# Reading an antibody interface, replacement by replacement

The target is an Rha family transcriptional regulator from Oxalobacteraceae.

Target sequence: MSKHLVEPGKVIELLGGNAKTAALCEVTPGAVSQWLHNGIPRTQLKYLRAVRPDVFGEAPAKRKRQRTPAPPP

Starting antibody Fv, numbered sequentially along each chain: VH: QITLKESGPTLVKPTQTLTLTCTVSGFSVAERFVHWIRQPPGKALEWLGVIMILDFKNYNAAFMSRLTITKDNSKNQVVLTMNNMDPVDTATYYCARKDARTMYFYYWGQGTLVTVSS VL: DIQMTQSPSSLSASVGDRVTITCKASQDIYKELAWYQQKPGKAPKLLIYDASSRATGVPDRFSGSGYGTDFTFTISSLQPEDIATYFCQQDADDEPTFGQGTKLEIK

A model of the two together, with the target as the first chain:
């Protein structure tokens, strides 16, 4: 179970695939493909946990009360 | 128009700390990564590091002990700090951004030459 | 990290010549390679990305090929404005590295 959550293929799938993962990390899709063989680099993994905690089992709380947009001034 | 421009001192003495500022226009440093890359005279470019969204950083391992990259989203600026400068650190310093379509370095500042000498 | 070894280090050619420059990667980088042109006192200019794709506005005489560890950059018919240093860059991991460059001169 814990091995599934750190598996590069599953993380990339939950992020929406190679292209979306690549765009989020500002690398090429080919670089993301290399992560399937080499693992996600530690710095990228820390970054991804911060920007997408939902993928790592941490759901963002309380986004609903900030969903009403204010009109521009 | 997307632009980047490096500013700071052009002469630094050995052991001193270098501080360079990259001022960007046409995009927000809160939304895009900014990289620092240097080129010693007549030599290859060396990637120094990147500052990401939410102030996460990745540094070239050879420089990480003396390198800090920070940013100020309100000023749209990225700051390079490099401690303990040595004459071998003499180089042209660039800030750069990747193109969103290709993810290669399409946008470069003009560069600033930093000379480290007594 | 991934080392990029470029050859030759310098090259002298005539206008109209076909020019070929190579880069070798220390490990398999698939097609994750770019070629840049740099004129004296200027920032690099991206010419080729993903080994073989021309960046916007780059003339047809510039081309690239290669896969894995061996990559080639070609100028099919050298023009006077092509005097520059040319270098490759790998982007297969999260630490880009660059070739040493090839200084191209016109005889």
């Amino acid at each position: 179970m814990s091995k599934h959550l750190v598996e590069p293929g599953k993380v990339i799938e939950l992020l929406g695939g190679n292209a979306k993962t690549a765009a989020l990390c500002e690398v090429t899709p080919g670089a993301v493909s290399q992560w399937l063989h080499n693992g996600i680099p530690r710095t990228q993994l820390k970054y991804l946990r911060a920007v997408r905690p939902d993928v790592f089992g941490e759901a963002p709380a309380k986004r609903k009360r900030q969903r009403t947009p204010a009109p521009p001034p | 128009q997307i632009t980047l421009k490096e500013s700071g001192p052009t002469l630094v003495k050995p052991t001193q700390t270098l501080t360079l500022t990259c001022t960007v226009s046409g995009f927000s440093v809160a939304e895009r990564f900014v990289h620092w890359i240097r080129q010693p005279p007549g030599k290859a470019l060396e990637w120094l590091g990147v500052i990401m969204i939410l102030d996460f950083k990745n540094y070239n391992a050879a420089f990480m002990s003396r390198l800090t990259i920070t940013k100020d989203n309100s000023k749209n600026q990225v700051v390079l700090t490099m401690n303990n400068m040595d004459p071998v650190d003499t180089a042209t310093y660039y800030c750069a951004r990747k193109d969103a379509r290709t993810m290669y370095f399409y946008y470069w500042g003009q560069g600033t030459l930093v000379t480290v000498s007594s | 990290d991934i080392q990029m070894t470029q050859s030759p280090s310098s090259l002298s050619a005539s206008v109209g010549d076909r020019v070929t420059i190579t880069c070798k990667a220390s490990q398999d980088i698939y097609k994750e390679l770019a070629w840049y042109q740099q004129k004296p006192g200027k920032a690099p200019k991206l010419l080729i990305y993903d080994a073989s794709s021309r960046a916007t506005g780059v003339p047809d005489r510039f081309s690239g090929s290669g896969y894995g560890t061996d990559f080639t950059f070609t100028i099919s018919s050298l023009q006077p404005e092509d005097i520059a240093t040319y270098f490759c860059q790998q982007d297969a991991d999260d630490e880009p590295t660059f070739g040493q460059g090839t200084k191209l001169e016109i005889k």

All structures and binding outcomes here are computed predictions, not measurements.

## 1. Heavy-chain F33Y

Would the F33Y mutant bind less well than the starting design?

Prediction: Yes, less well.

Heavy-chain F33, in CDR-H1, rests against target C25, E26 and Y47 and makes a backbone hydrogen bond to E26. Tyrosine adds only a hydroxyl, yet the mutant has no reliable pose. The site may accommodate a polar tip poorly. The start remains the incumbent, the best design so far.

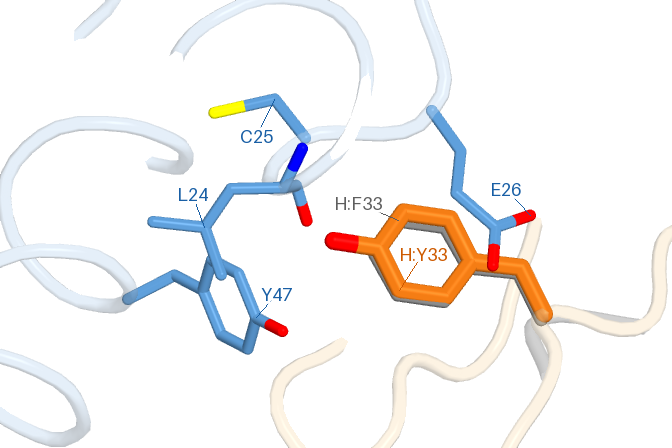
Heavy-chain F33Y overlaid on the earlier pose, with the old side chain gray, the new one orange and target L24, C25, E26 and Y47 blue. The close-ups each come from a single predicted structure, whose polar contacts are dashed; only those that persist from model to model count as bonds in the text.

## 2. Light-chain D91S

Suppose D91S is present. Does the antibody become a poorer binder?

Prediction: Yes, a much poorer one.

Light-chain D91, in CDR-L3, only grazes target T28 and A31. With the shorter, uncharged serine, the antibody cannot be placed with confidence. Such faint contacts do not explain so large a loss.

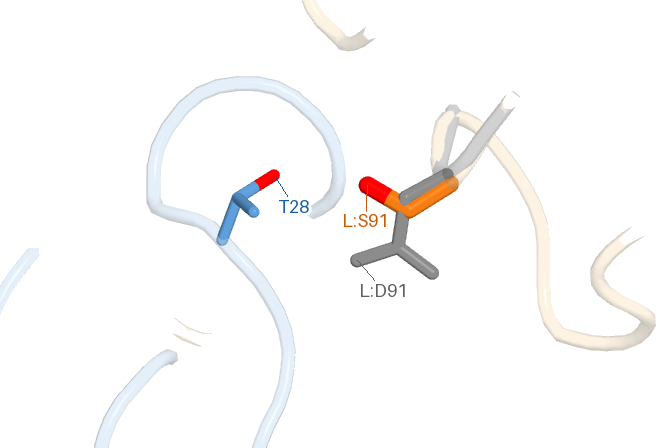
Light-chain D91S overlaid on the earlier pose, beside target T28.

## 3. Light-chain D91Q

How should D91Q bind relative to the incumbent?

Prediction: Likely far better.

Glutamine removes the negative charge and lengthens the side chain, though it still only brushes target T28. Elsewhere, light-chain Y30 in CDR-L1 gains a hydrogen bond to target N38. The benefit may be indirect, with the longer amide helping the light-chain loops settle against the target. D91Q is carried forward.

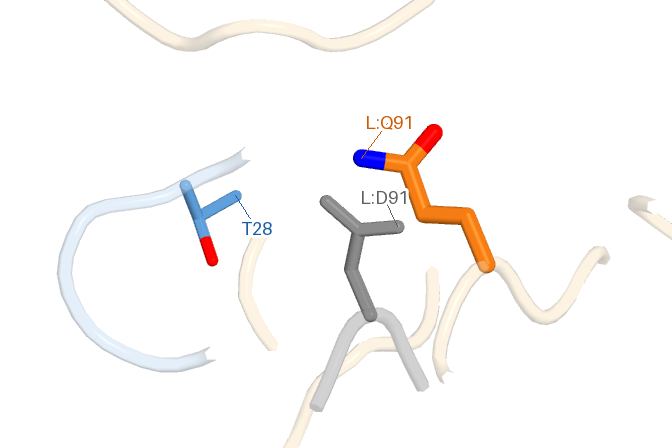
Light-chain D91Q beside target T28.

## 4. Heavy-chain F33A

What is the effect of F33A on binding?

Prediction: Strongly negative.

Alanine removes the ring that lies against target C25, E26 and Y47, and no dependable pose emerges. A methyl group probably leaves too much of that surface uncovered.

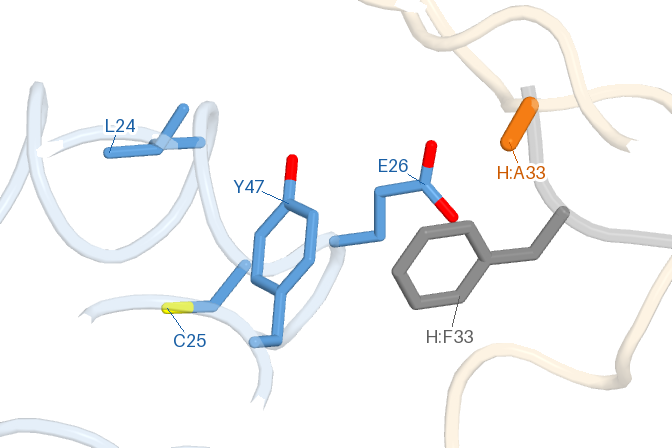
Heavy-chain F33A with target L24, C25, E26 and Y47.

## 5. Light-chain D50N

True or false: D50N changes binding very little?

Prediction: True.

Light-chain position 50, in CDR-L2, skims target T28 as either aspartate or asparagine. The shapes are similar, and the charge appears to matter little here. The incumbent keeps D50.

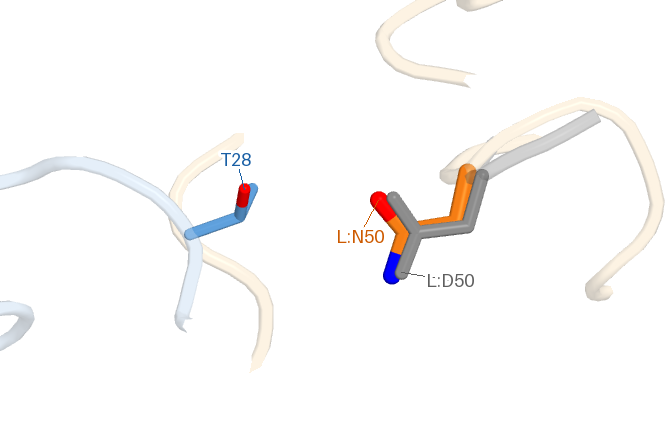
Light-chain D50N near target T28.

## 6. Heavy-chain F56D

Does the F56D mutant bind less well than the incumbent?

Prediction: Yes, far less well.

Heavy-chain F56, in CDR-H2, leans on K46 and Y47 in a target helix. With aspartate, the pose becomes uncertain. A nearby lysine might seem to invite an acid, but the short carboxylate is costly to pull out of water and probably cannot replace the ring's nonpolar packing.

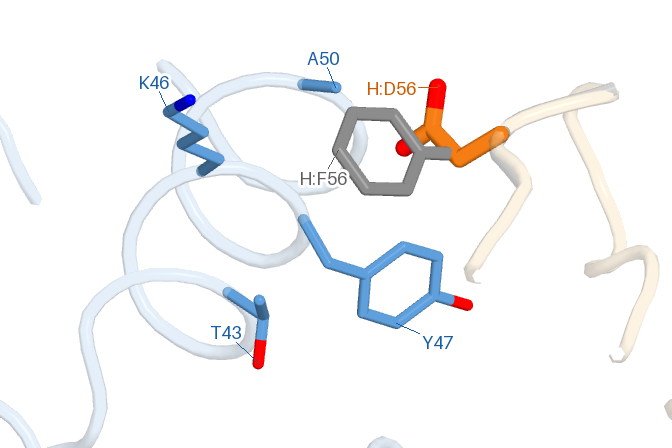
Heavy-chain F56D overlaid on the earlier pose, with target T43, K46, Y47 and A50.

## 7. Heavy-chain I53L

Would the I53L mutant bind more weakly than the incumbent?

Prediction: No, it would bind better.

Heavy-chain I53, in CDR-H2, touches target Y47 and V51, while leucine in this model rests on Y47 alone. The contacts therefore do not explain the gain. Leucine is just as large but branches farther from the backbone, which may suit the loop better. I53L joins light-chain D91Q in the incumbent.

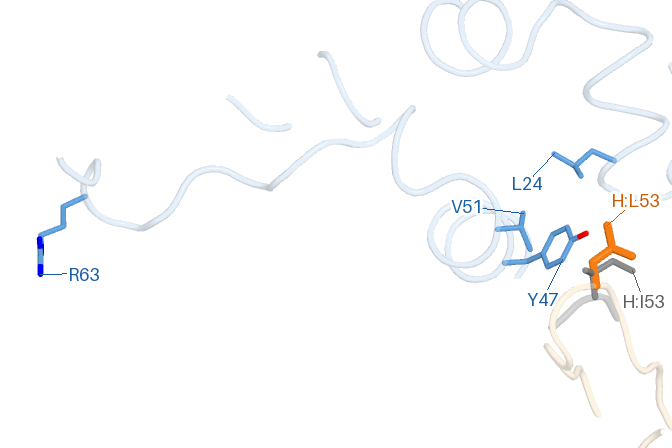
Heavy-chain I53L with target L24, Y47, V51 and R63.

## 8. Heavy-chain F33Y

Suppose F33Y is made in the current incumbent. Does it become a poorer binder?

Prediction: Yes, a far poorer one.

Tyrosine keeps the packing and backbone hydrogen bond at target E26, and it forms a hydrogen bond to target Y47. However, phenylalanine's packing against C25 and Y47 is lost, and the pose shifts. The new polar contact apparently cannot pay for the disturbed fit.

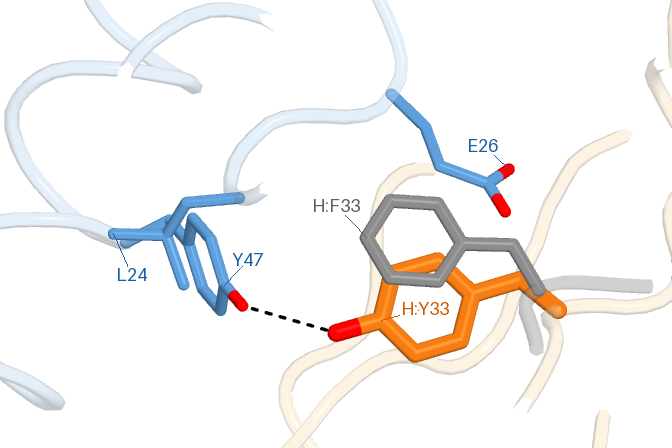
Heavy-chain F33Y with target L24, E26 and Y47, the old binder overlaid on the new pose.

## 9. Heavy-chain F56I

What binding outcome is expected from F56I?

Prediction: Likely comparable to the incumbent.

In the incumbent, heavy-chain F56 covers target K46, Y47 and A50. Isoleucine retains Y47 and A50, while light-chain Y30 gains a hydrogen bond to target Q34. Set beside the aspartate result, this suggests that position 56 needs nonpolar bulk more than an aromatic ring. The incumbent keeps F56.

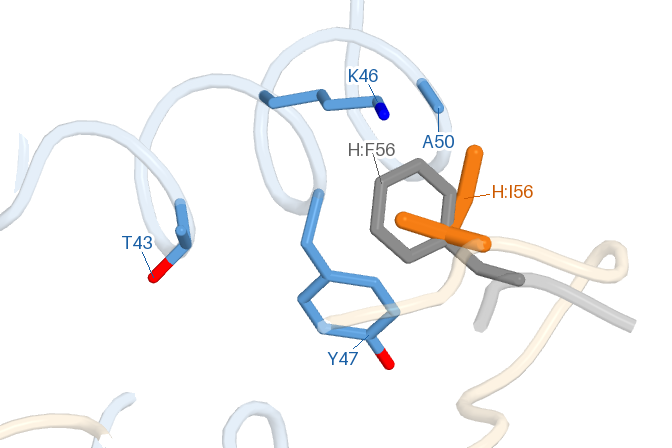
Heavy-chain F56I with target T43, K46, Y47 and A50.

## 10. Light-chain Q91N

In brief, what is the effect of Q91N on binding?

Prediction: Sharply negative.

Both amides make only glancing contact with target T28. With asparagine, though, the antibody moves and light-chain Y30 loses its hydrogen bond to target N38. Asparagine is a methylene shorter than glutamine, and the short aspartate and serine also fare worse, so reach seems to matter beyond simply removing a charge.

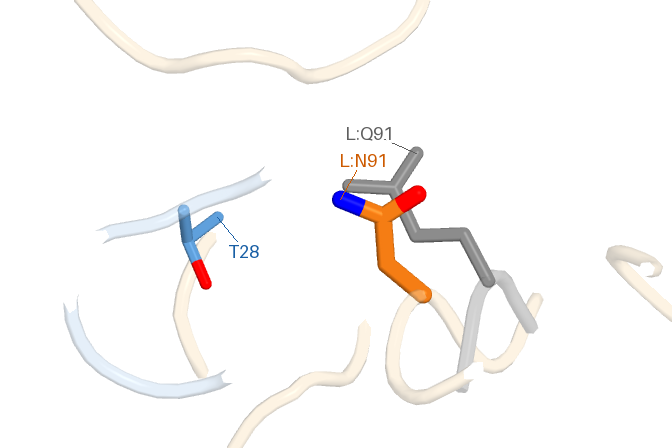
Light-chain Q91N beside target T28.

## 11. Heavy-chain R32D

True or false: R32D leaves binding nearly unchanged?

Prediction: False; binding deteriorates greatly.

Heavy-chain R32, in CDR-H1, forms a salt bridge with target E26. The aspartate mutant yields no trustworthy pose. Reversing the charge probably turns attraction to that glutamate into repulsion.

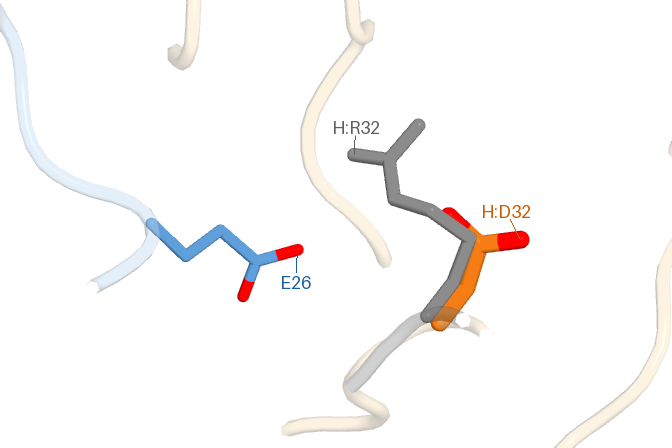
Heavy-chain R32D with target E26.

## 12. Heavy-chain L54Y

Does the L54Y mutant bind less well than the incumbent?

Prediction: Yes, much less well.

Heavy-chain L54, in CDR-H2, sits against target V51, and so does tyrosine. But the pose changes: heavy-chain F33 loses its packing against target C25 and Y47, and light-chain E32 no longer nestles against target T28. The larger ring may keep its own contact by pushing the rest of the antibody out of place.

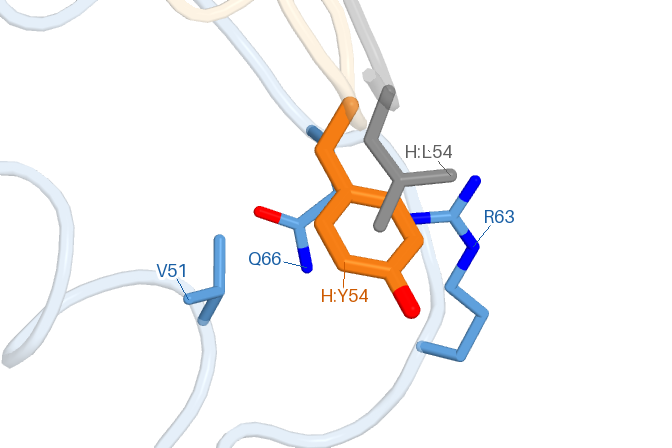
Heavy-chain L54Y with target V51, R63 and Q66, the old binder overlaid on the new pose.

## 13. Heavy-chain F33V

Would F33V weaken binding relative to the incumbent?

Prediction: Yes, by a wide margin.

Valine is nonpolar, like phenylalanine, but the mutant's placement is uncertain. Its short, branched side chain probably cannot span target C25, E26 and Y47 as the ring does. Hydrophobicity alone seems insufficient here.

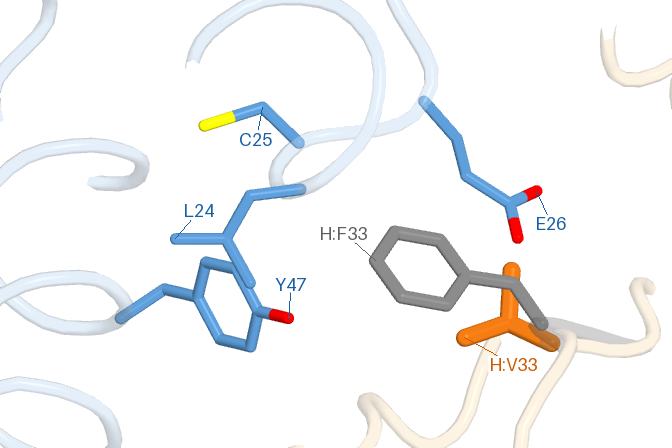
Heavy-chain F33V overlaid on the earlier pose, with target L24, C25, E26 and Y47.

## 14. Heavy-chain F33G

With F33G in place, would the antibody be a poorer binder?

Prediction: Yes, a much poorer one.

Glycine preserves the backbone hydrogen bond to target E26, but the packing against C25, E26 and Y47 disappears. The antibody shifts, and light-chain Y30 loses its hydrogen bond to target N38. The backbone bond alone appears unable to hold the original pose.

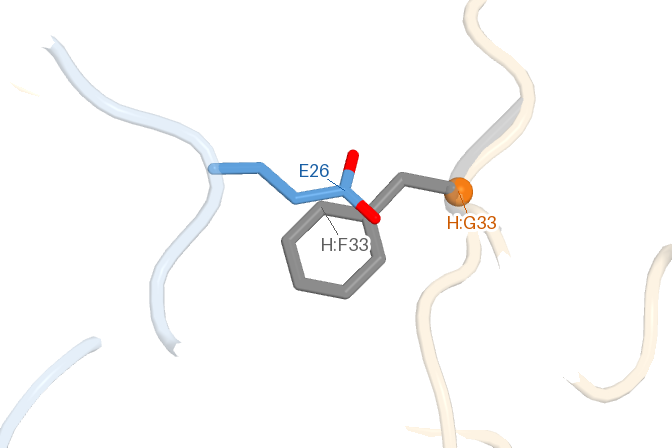
Heavy-chain F33G with target E26, the old binder overlaid on the new pose.

## 15. Heavy-chain F33W

How is F33W expected to bind compared with the incumbent?

Prediction: Likely far worse.

Tryptophan retains the packing against target C25, E26 and Y47, as well as the backbone hydrogen bond, so those contacts do not explain the loss. The pose does move, suggesting that the larger ring fits only by displacing the antibody.

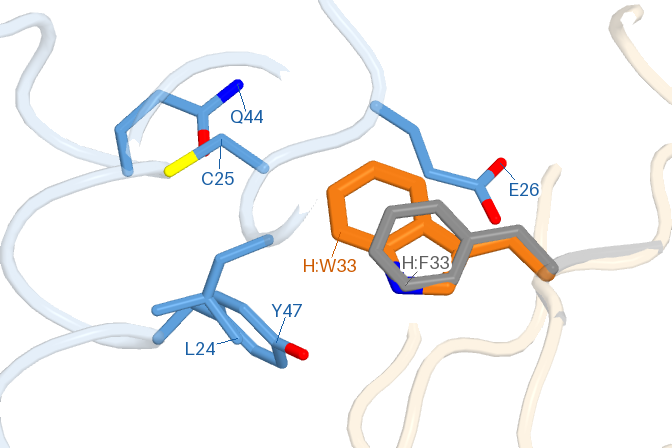
Heavy-chain F33W with target L24, C25, E26, Q44 and Y47, the old binder overlaid on the new pose.

## 16. Heavy-chain L54V

What is the effect of L54V on binding?

Prediction: Positive.

Leucine at heavy-chain position 54 meets target V51, whereas valine meets both A50 and V51. Heavy-chain K98, in CDR-H3, also gains packing against target E26. Together with the tyrosine result, this suggests that a compact side chain lets the antibody sit closer. L54V is carried forward.

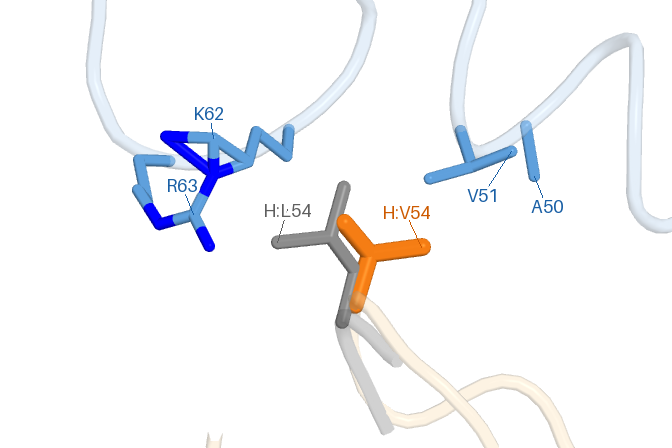
Heavy-chain L54V with target A50, V51, K62 and R63.

## What this target wants from a binder

The best design combines light-chain D91Q with heavy-chain I53L+L54V. It is predicted to bind far better than the start, and its interface is modelled with confidence.

Final sequence: VH: QITLKESGPTLVKPTQTLTLTCTVSGFSVAERFVHWIRQPPGKALEWLGVIMLVDFKNYNAAFMSRLTITKDNSKNQVVLTMNNMDPVDTATYYCARKDARTMYFYYWGQGTLVTVSS VL: DIQMTQSPSSLSASVGDRVTITCKASQDIYKELAWYQQKPGKAPKLLIYDASSRATGVPDRFSGSGYGTDFTFTISSLQPEDIATYFCQQQADDEPTFGQGTKLEIK

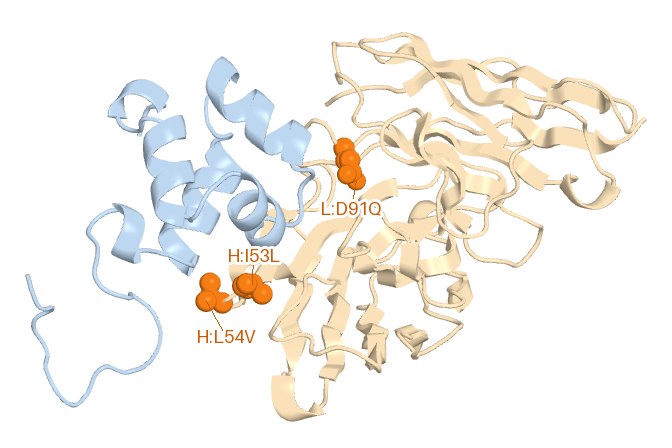
The final complex, with the target pale blue, the binder pale orange and the side chains that differ from the start as orange spheres.

Around target E26, the predictions favor a positive charge at heavy-chain position 32 and phenylalanine at 33, whose ring also reaches target C25 and Y47. Smaller, larger and hydroxyl-bearing replacements for that ring all fare worse. Heavy-chain K98, M103 and Y104 contact the target's E26–T28 loop too, though no mutant tests them.

Along the target helix bearing Y47, A50 and V51, the predictions favor nonpolar heavy-chain residues of suitable shape: leucine at 53, compact valine at 54, and phenylalanine or isoleucine at 56.

On the light chain, they favor glutamine at 91, perhaps because it helps Y30 reach target N38. Light-chain position 50 accepts aspartate or asparagine.

The replacements to avoid, by these predictions, are aspartate at heavy-chain 32 or 56, a bulky ring at heavy-chain 54, short side chains at light-chain 91, and any tested departure from heavy-chain F33.